User: The target is the phosphocarrier protein HPr from Bacillota, and the binder is a nanobody, numbered sequentially along its chain.

Target sequence: MIEKTVKIENELGLHARPAALFVRECSKYKSEIYLKKNDFQINAKSIMGIMAMGISEGDEVEIIVDGPDEERAMSEIVKVLEEL

Starting nanobody: QVQLQESGGGLVQPGGSLRLSCAASGRITSNYAMSWFRQAPGKEREFVAVALAGGGRTFYADSVQGRFTVSRDDAKNTVYLQMNSLKPEDTAVYYCAIFNILKASGEYEYWGQGTQVTVSS

Predicted complex (target, then binder):
Amino acid sequence: MIEKTVKIENELGLHARPAALFVRECSKYKSEIYLKKNDFQINAKSIMGIMAMGISEGDEVEIIVDGPDEERAMSEIVKVLEEL
Amino acid sequence: QVQLQESGGGLVQPGGSLRLSCAASGRITSNYAMSWFRQAPGKEREFVAVALAGGGRTFYADSVQGRFTVSRDDAKNTVYLQMNSLKPEDTAVYYCAIFNILKASGEYEYWGQGTQVTVSS
Repeated sequence: MIEKTVKIENELGLHARPAALFVRECSKYKSEIYLKKNDFQINAKSIMGIMAMGISEGDEVEIIVDGPDEERAMSEIVKVLEEL
Repeated sequence: QVQLQESGGGLVQPGGSLRLSCAASGRITSNYAMSWFRQAPGKEREFVAVALAGGGRTFYADSVQGRFTVSRDDAKNTVYLQMNSLKPEDTAVYYCAIFNILKASGEYEYWGQGTQVTVSS
């Protein structure tokens, strides 16, 4: 299991199209992937959960990845968040 | 199977208030979040607010923060949306949705049929 805190730099945050792109990337991996903001944790493979988390530009979120491909998954999903 | 029934929509003047209700029938476990989305004509459905189970946290879209309040009554399996200081841009069909926060998309998600909110002079 690996954990990393990232700051959301995209001016649209994780809403609508950015959220869909992020969920699609997360869904490629066998690992369980969760996002945590404050005390709220959701499955990062859930489009409903990501949209409901209400992530805006400048928010800090914790990424939690646990599974057989966790290193690659963490690396690639952080990269996706930077490219949104 | 869970079914959702929204109510409380209507026509209101700018600056007015409305309270939406959404009652769920069927079994709901503690892992379900109850939420509100809305869709204006010609636009995509957008998130409004969510209430987590167990006396949990609430989260709001930036556009409604400070004006809308989501709450839930777990004994009645009901979520509410108190909408204050309404603006014409809040005009939309409002949908209730529940989903399991521990599951991937496409499973354990339920949607209501929607209730119209119109904010107009």

Expert: Every structure and binding outcome here comes from prediction, and none from measurement.

User: In the model, do asparagine in place of the binder's Tyr32 and threonine in place of its Phe59 tighten or loosen the complex?

Expert: They tighten the modelled complex, and this becomes the current lead. The starting nanobody has no reliable placement on HPr. Now Thr59 in CDR2 hydrogen-bonds to the backbone of target Ala52, while Asn32 in CDR1 makes no lasting contact. Threonine's hydroxyl may help anchor the binder, but this step cannot separate the substitutions.

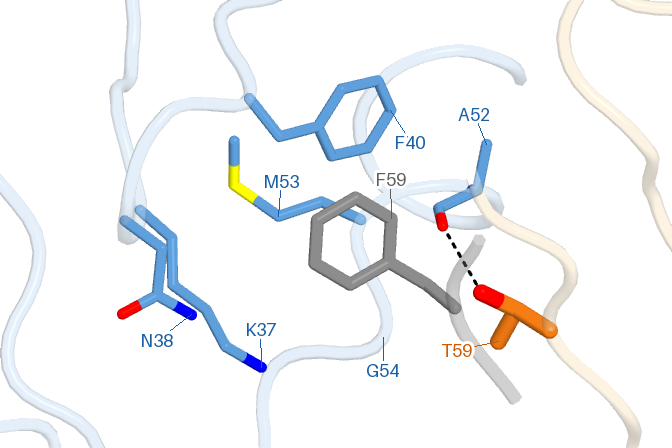
Threonine (orange) in place of Phe59 (gray), with target residues including Phe40, Ala52 and Met53 (blue). The close-ups each come from a single predicted structure, whose polar contacts are dashed; the text follows the consensus of the predictions, so the two can differ.

User: What do serine in place of Arg57 and glycine in place of Ser105 do to predicted affinity?

Expert: They leave it about the same, so the lead stays. Ser57 gives up arginine's packing on target Phe40, but avoids the like charge of target Lys37 and hydrogen-bonds to the target backbone at Ala52 and Met53. Gly105 in CDR3 keeps the backbone bond to target Lys45 and loses the bond to Ile47. Gains and losses may cancel.

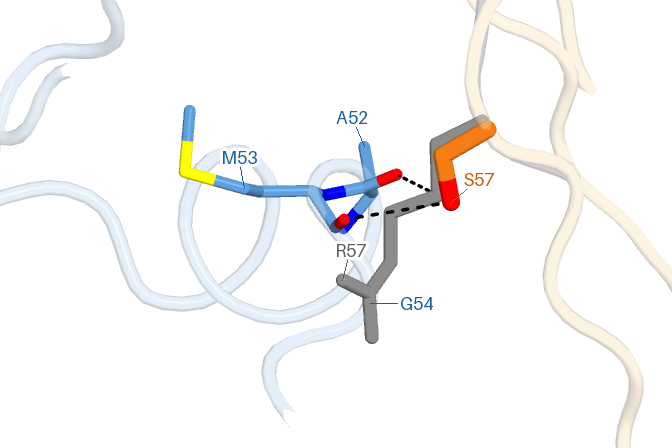
Serine in place of Arg57, the old binder overlaid on the new pose, with target Ala52, Met53 and Gly54.

User: Identify the impact of proline in place of Phe99 on binding strength.

Expert: Predicted binding strength decreases sharply. In the lead, this CDR3 ring rests against Met48 and Ala52 on a target helix; with proline, the model finds no convincing arrangement. Proline removes a broad hydrophobic surface and restricts the backbone, and either could be responsible.

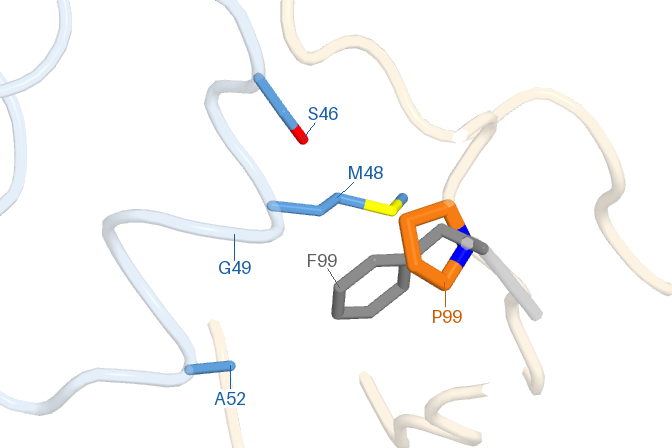
Proline in place of Phe99, overlaid on the earlier pose, with target Met48, Gly49 and Ala52.

User: Do tyrosine in place of Arg57 and isoleucine in place of Phe99 tighten or loosen the complex?

Expert: They loosen the modelled complex greatly, leaving its geometry uncertain. The substitutions remove both the arginine lying against target Phe40 and the ring covering target Met48 and Ala52, so the loss cannot be assigned to either alone.

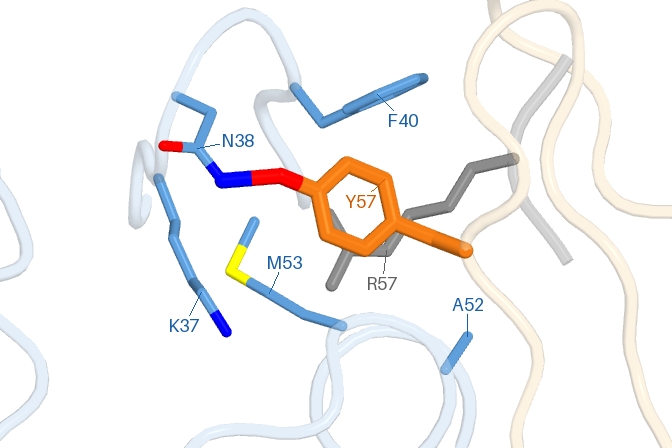
Tyrosine in place of Arg57, with target Lys37, Phe40 and Met53.

User: What does methionine in place of Val50 do to affinity?

Expert: It leaves predicted affinity essentially alone and is not kept. Either side chain at this CDR2 position touches target Ala52. The longer, flexible methionine finds no additional partner, which may be why it adds nothing.

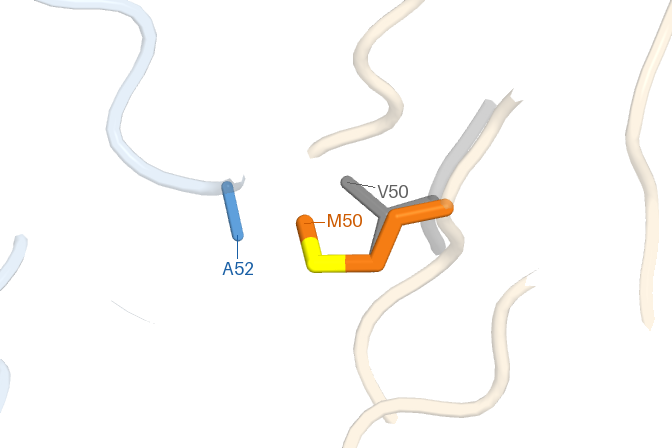
Methionine in place of Val50, with target Ala52.

User: Identify the combined impact of tryptophan in place of Leu52, leucine in place of Phe99, serine in place of Leu102 and asparagine in place of Lys103.

Expert: Computed binding strength decreases, and the binder has no dependable placement. In the lead, Leu52 meets target Phe40, Phe99 covers the target helix, Leu102's backbone bonds to target Asn43, and Lys103 only grazes the surface. Losing Phe99 is a plausible cause, though the others may contribute.

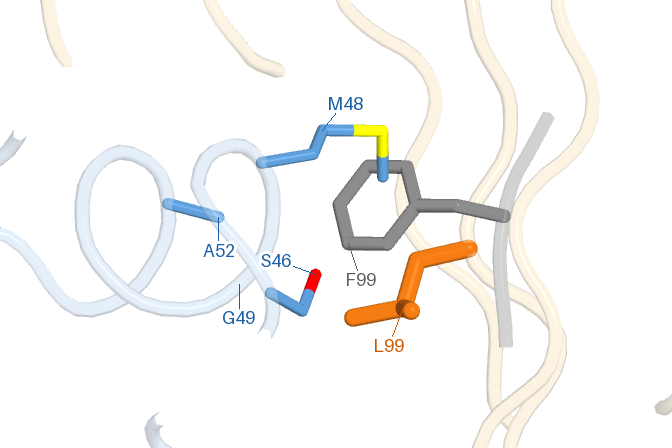
Leucine in place of Phe99, with target Met48, Gly49 and Ala52.

User: Is the complex tighter or looser with glycine in place of Ala33 and phenylalanine in place of Val50?

Expert: It is predicted to be tighter, and both join the current lead. Phe50 keeps valine's contact with target Ala52 and also reaches target Phe40, while binder Thr59 now nestles against that same alanine. Position 33 makes no stable contact before or after. A ring bridging the target's helix and strand is an appealing explanation, though glycine may also help.

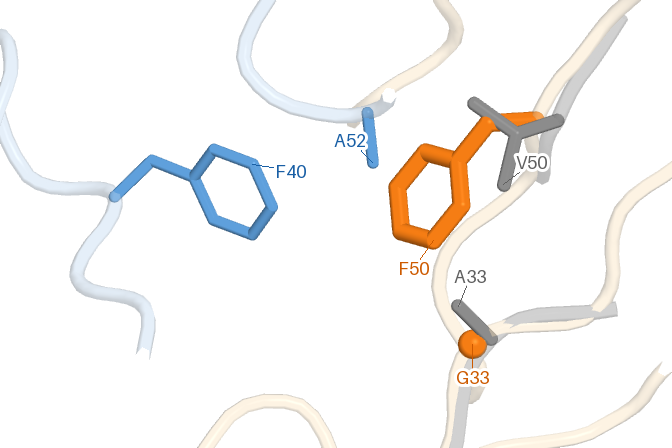
Phenylalanine in place of Val50 and glycine in place of Ala33, with target Phe40 and Ala52.

User: What does glutamate in place of Ser105 do to affinity?

Expert: It raises predicted affinity substantially and is carried forward. Like serine, glutamate hydrogen-bonds with the target backbone at Lys45 and Ile47, but it also lies against Ile47. Binder Ala104 meanwhile loses its packing on target Lys45. The longer side chain may fit the start of the helix better, although these modest contact changes do not fully explain so large a gain.

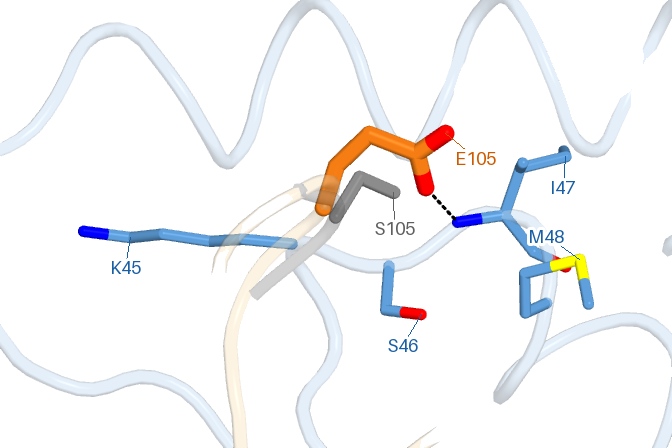
Glutamate in place of Ser105, with target Lys45, Ser46, Ile47 and Met48.

User: Identify the impact of alanine in place of Leu52 and serine in place of Gly56.

Expert: Predicted binding strength is about unaffected, so the lead stands. Shortening binder residue 52 nearly removes its contact with target Phe40, residue 56 still has no steady partner, and binder Leu102 gains contact with target Gln41. The leucine at 52 therefore seems dispensable.

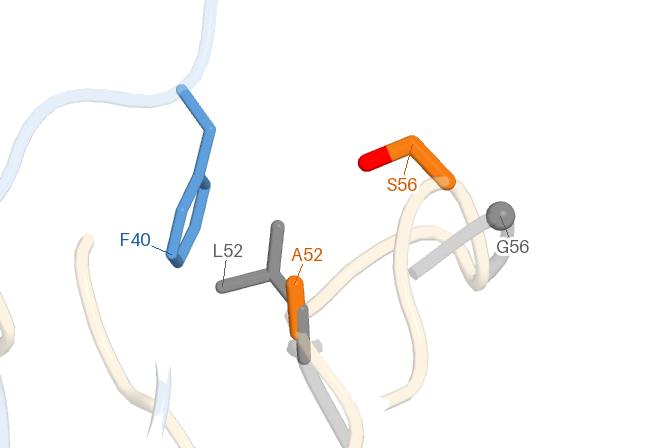
Alanine in place of Leu52 and serine in place of Gly56, with target Phe40.

User: Do valine in place of Phe50, aspartate in place of Lys103, serine in place of Glu105 and threonine in place of Glu109 tighten or loosen the complex?

Expert: They loosen the modelled complex severely, and no trustworthy pose remains. The reversions at 50 and 105 remove side chains that reach target Phe40 and Ile47, which probably accounts for some of the loss. Binder Lys103 and Glu109 only brush the target, but changing their charges could matter too.

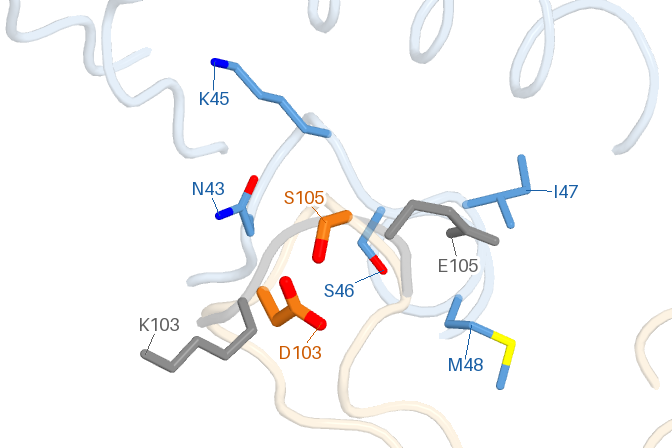
Serine in place of Glu105 and aspartate in place of Lys103, overlaid on the earlier pose, with target Asn43, Lys45 and Ile47.

User: What do alanine in place of Leu52 and serine in place of the binder's Gly54 do to affinity?

Expert: They reduce predicted affinity greatly. Contact with target Phe40 fades at position 52, position 54 has no steady partner either way, and binder Phe47 gains contact with target Ala52. These contacts do not explain the drop. Since the same alanine is tolerated alongside Ser56, the CDR2 loop may need glycine's backbone freedom at 54.

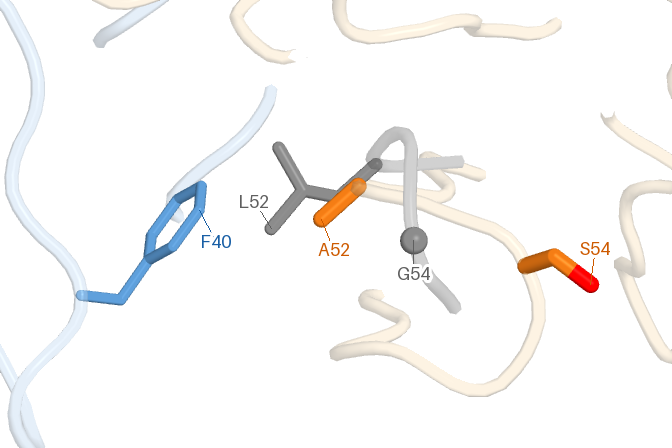
Alanine in place of Leu52 and serine in place of Gly54, with target Phe40.

User: Identify the impact of alanine in place of Phe50 and serine in place of Ile101.

Expert: Computed binding strength decreases steeply. Ala50 still touches target Ala52 but no longer reaches Phe40, and binder Arg57 loses both its Phe40 contact and its hydrogen bond to target Asn38. Ser101 keeps the backbone pairing with target Asn43 and adds contacts with Gln41 and Ile42. Those additions apparently cannot make up for the lost cover over Phe40.

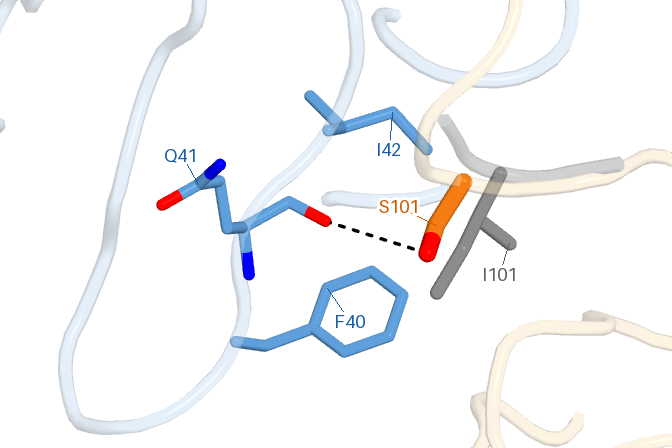
Serine in place of Ile101, with target Phe40, Gln41 and Ile42.

User: Does the complex tighten or loosen with alanine in place of Leu52, serine in place of Gly56, aspartate in place of Asn100 and valine in place of Ile101?

Expert: It tightens in the model, and all four enter the current lead. Val101 retains the backbone pairing with target Asn43 and settles against Phe40, which binder residue 52 largely releases. Binder Leu102 gains contact with target Gln41, while Glu105 stops packing against target Ile47. Positions 56 and 100 have no stable contacts. Because the first two substitutions are neutral as a pair, the CDR3 changes probably contribute, but neither is isolated.

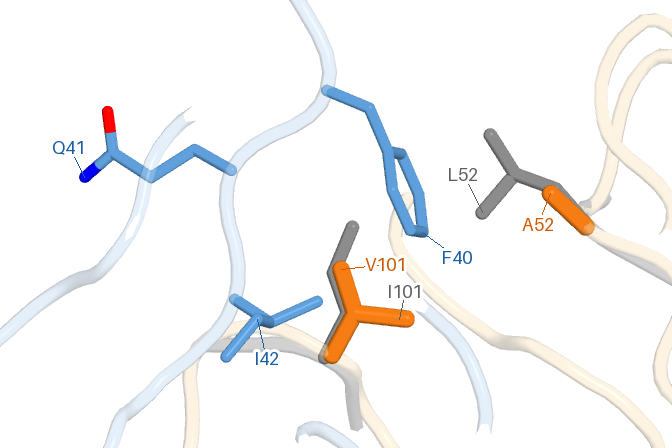
Valine in place of Ile101 and alanine in place of Leu52, with target Phe40, Gln41 and Ile42.

User: What does isoleucine in place of Phe99 do to affinity on its own?

Expert: It reduces predicted affinity sharply. Phenylalanine spans target Met48 and Gly49, whereas isoleucine reaches only Met48. Binder Arg57 also loses its bond to target Asn38, and new packing by binder Val101 and Glu109 does not compensate. Glycine leaves a helix backbone exposed, and a flat ring probably covers it better than a branched chain.

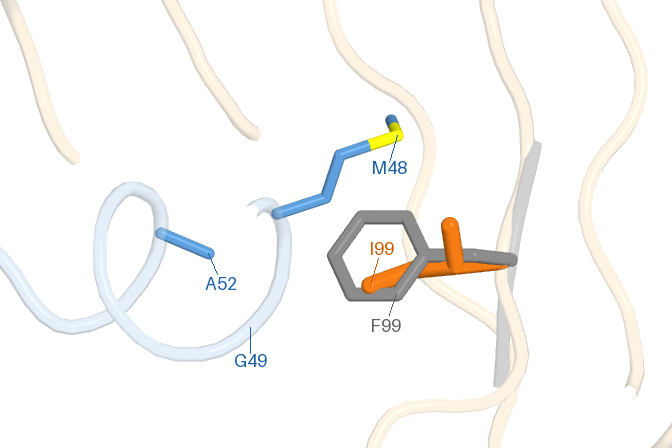
Isoleucine in place of Phe99, with target Met48, Gly49 and Ala52.

User: Identify the impact of aspartate in place of Arg57, tryptophan in place of Thr59, lysine in place of Phe99 and aspartate in place of Glu105.

Expert: Predicted binding strength decreases greatly, with no credible docking. All four original residues engage the target: Arg57 at Asn38 and Phe40, Thr59 at Ala52, Phe99 at Met48 and Gly49, and Glu105 at Lys45 and Ile47. Putting a charged lysine against the hydrophobic helix is likely costly, but the causes are entangled.

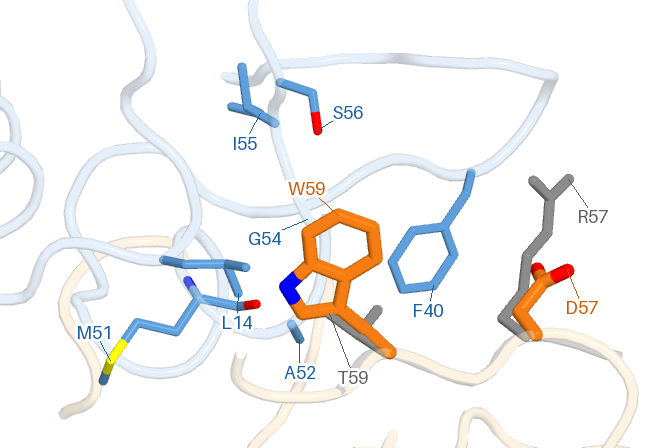
Tryptophan in place of Thr59 and aspartate in place of Arg57, overlaid on the earlier pose, with target Phe40, Met51 and Ala52.

User: Does histidine in place of Thr59 tighten or loosen the complex?

Expert: Neither; the modelled complex is about as tight, and threonine stays. Histidine loses the hydrogen bond to target Ala52 but still touches it and extends to target Gly54. The added packing may offset the missing bond.

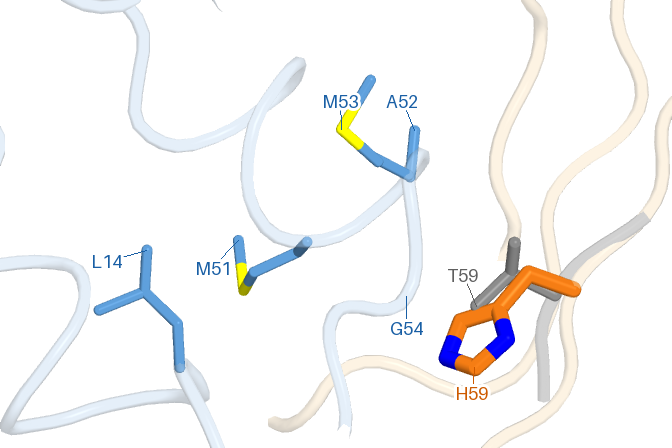
Histidine in place of Thr59, with target Ala52, Met53 and Gly54.

User: What do tryptophan in place of Phe50 and alanine in place of Thr59 do to affinity?

Expert: They reduce predicted affinity a great deal. Trp50 still meets target Phe40 and Ala52, but Ala59 lacks threonine's hydrogen bond. Binder Phe37 also loses contact with target Met51, and Phe99 with target Gly49. The larger ring may push its neighbours off the helix, though the lost hydroxyl could share the blame.

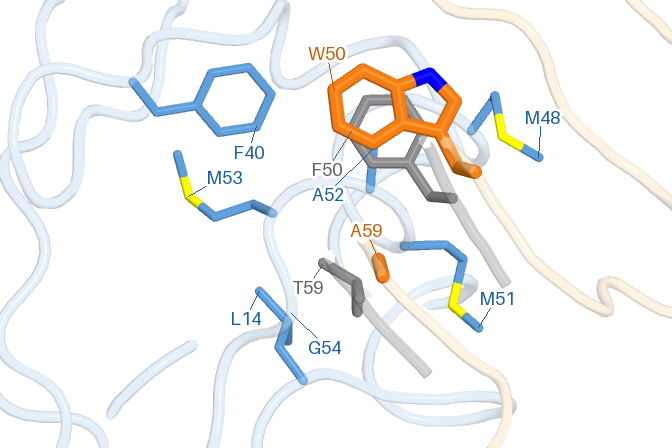
Alanine in place of Thr59 and tryptophan in place of Phe50, with target Phe40, Met51 and Ala52.

User: Identify the impact of phenylalanine in place of Arg57 and tryptophan in place of Phe99.

Expert: Expected binding strength decreases. Phe57 keeps contact with target Phe40 and reaches Met53, but gives up the bond to Asn38. Trp99 covers target Met48 and Gly49 and adds Ala52, which binder Phe47 now touches too. More packing is not automatically better: the lost hydrogen bond or the extra bulk may outweigh it.

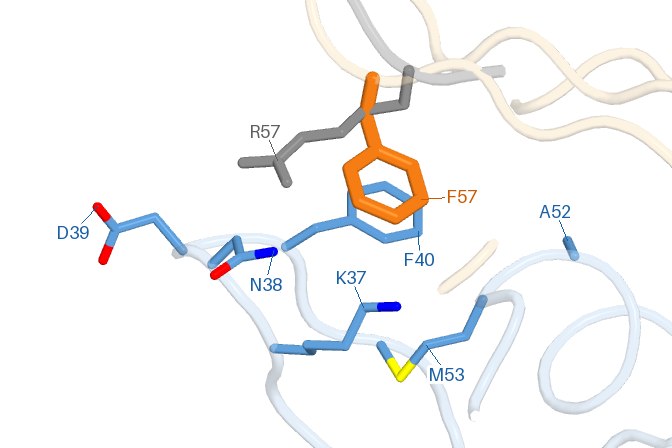
Phenylalanine in place of Arg57, with target Asn38, Phe40 and Met53.

User: Do tyrosine in place of Ser35, valine in place of Thr59, proline in place of Ala97 and glutamine in place of Glu105 tighten or loosen the complex?

Expert: They loosen the modelled complex greatly, leaving the binder's position unresolved. Valine lacks threonine's hydroxyl for bonding to target Ala52, and glutamine removes the charge beside target Ile47. Ser35 has no steady contact and Ala97 only skims target Met48, so tyrosine and proline might instead disturb the nanobody's own structure. No single cause can be picked out.

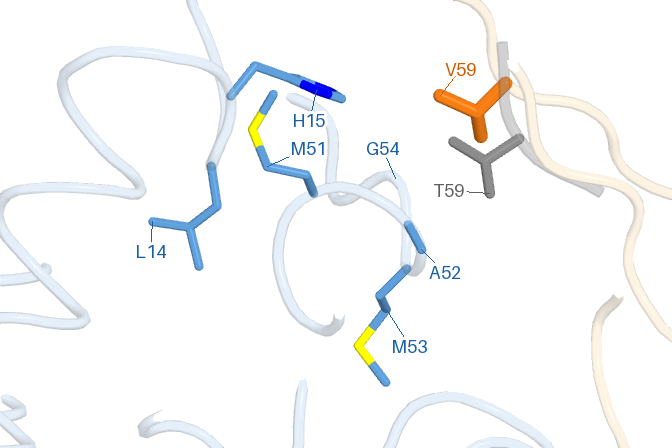
Valine in place of Thr59, with target Met51, Ala52 and Gly54.

User: Which design is best overall, and what does this target want from a binder?

Expert: The best is the current lead, predicted to bind far better than the start and with a confidently modelled interface. It carries Asn32, Gly33, Phe50, Ala52, Ser56, Thr59, Asp100, Val101 and Glu105.

Final sequence: QVQLQESGGGLVQPGGSLRLSCAASGRITSNNGMSWFRQAPGKEREFVAFAAAGGSRTTYADSVQGRFTVSRDDAKNTVYLQMNSLKPEDTAVYYCAIFDVLKAEGEYEYWGQGTQVTVSS

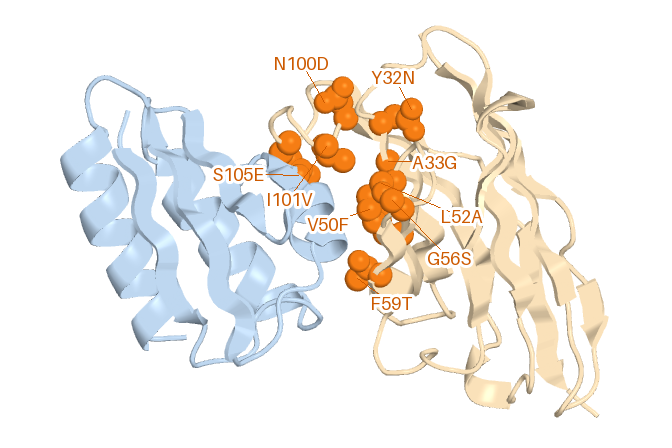
The whole final complex, with the target pale blue, the binder pale orange and side chains that differ from the start as orange spheres.

The predictions favor aromatic cover over the target's hydrophobic helix. Binder Phe99 lies on target Met48 and Gly49, framework residues Phe37, Phe47 and Trp111 together cover target Met48 and Met51, and binder Phe50 bridges target Ala52 and Phe40. Phenylalanine at 99 is the clearest preference, since every variant replacing it fares worse.

Around that patch, they favor hydrogen bonds to the target's backbone: from Arg57 to Asn38, from Thr59 to Ala52, from the main chain of hydrophobic Val101 and Leu102 to Asn43, and from Glu105 to Lys45 and Ile47. Glutamate at 105 is the only gain shown by a single substitution, and histidine is an acceptable alternative at 59.

Above all, the predictions argue against proline or isoleucine at 99. With less certainty, because the substitutions come in groups, they also disfavor alanine at 50, tryptophan at 50 or 99, and serine in place of the binder's Gly54.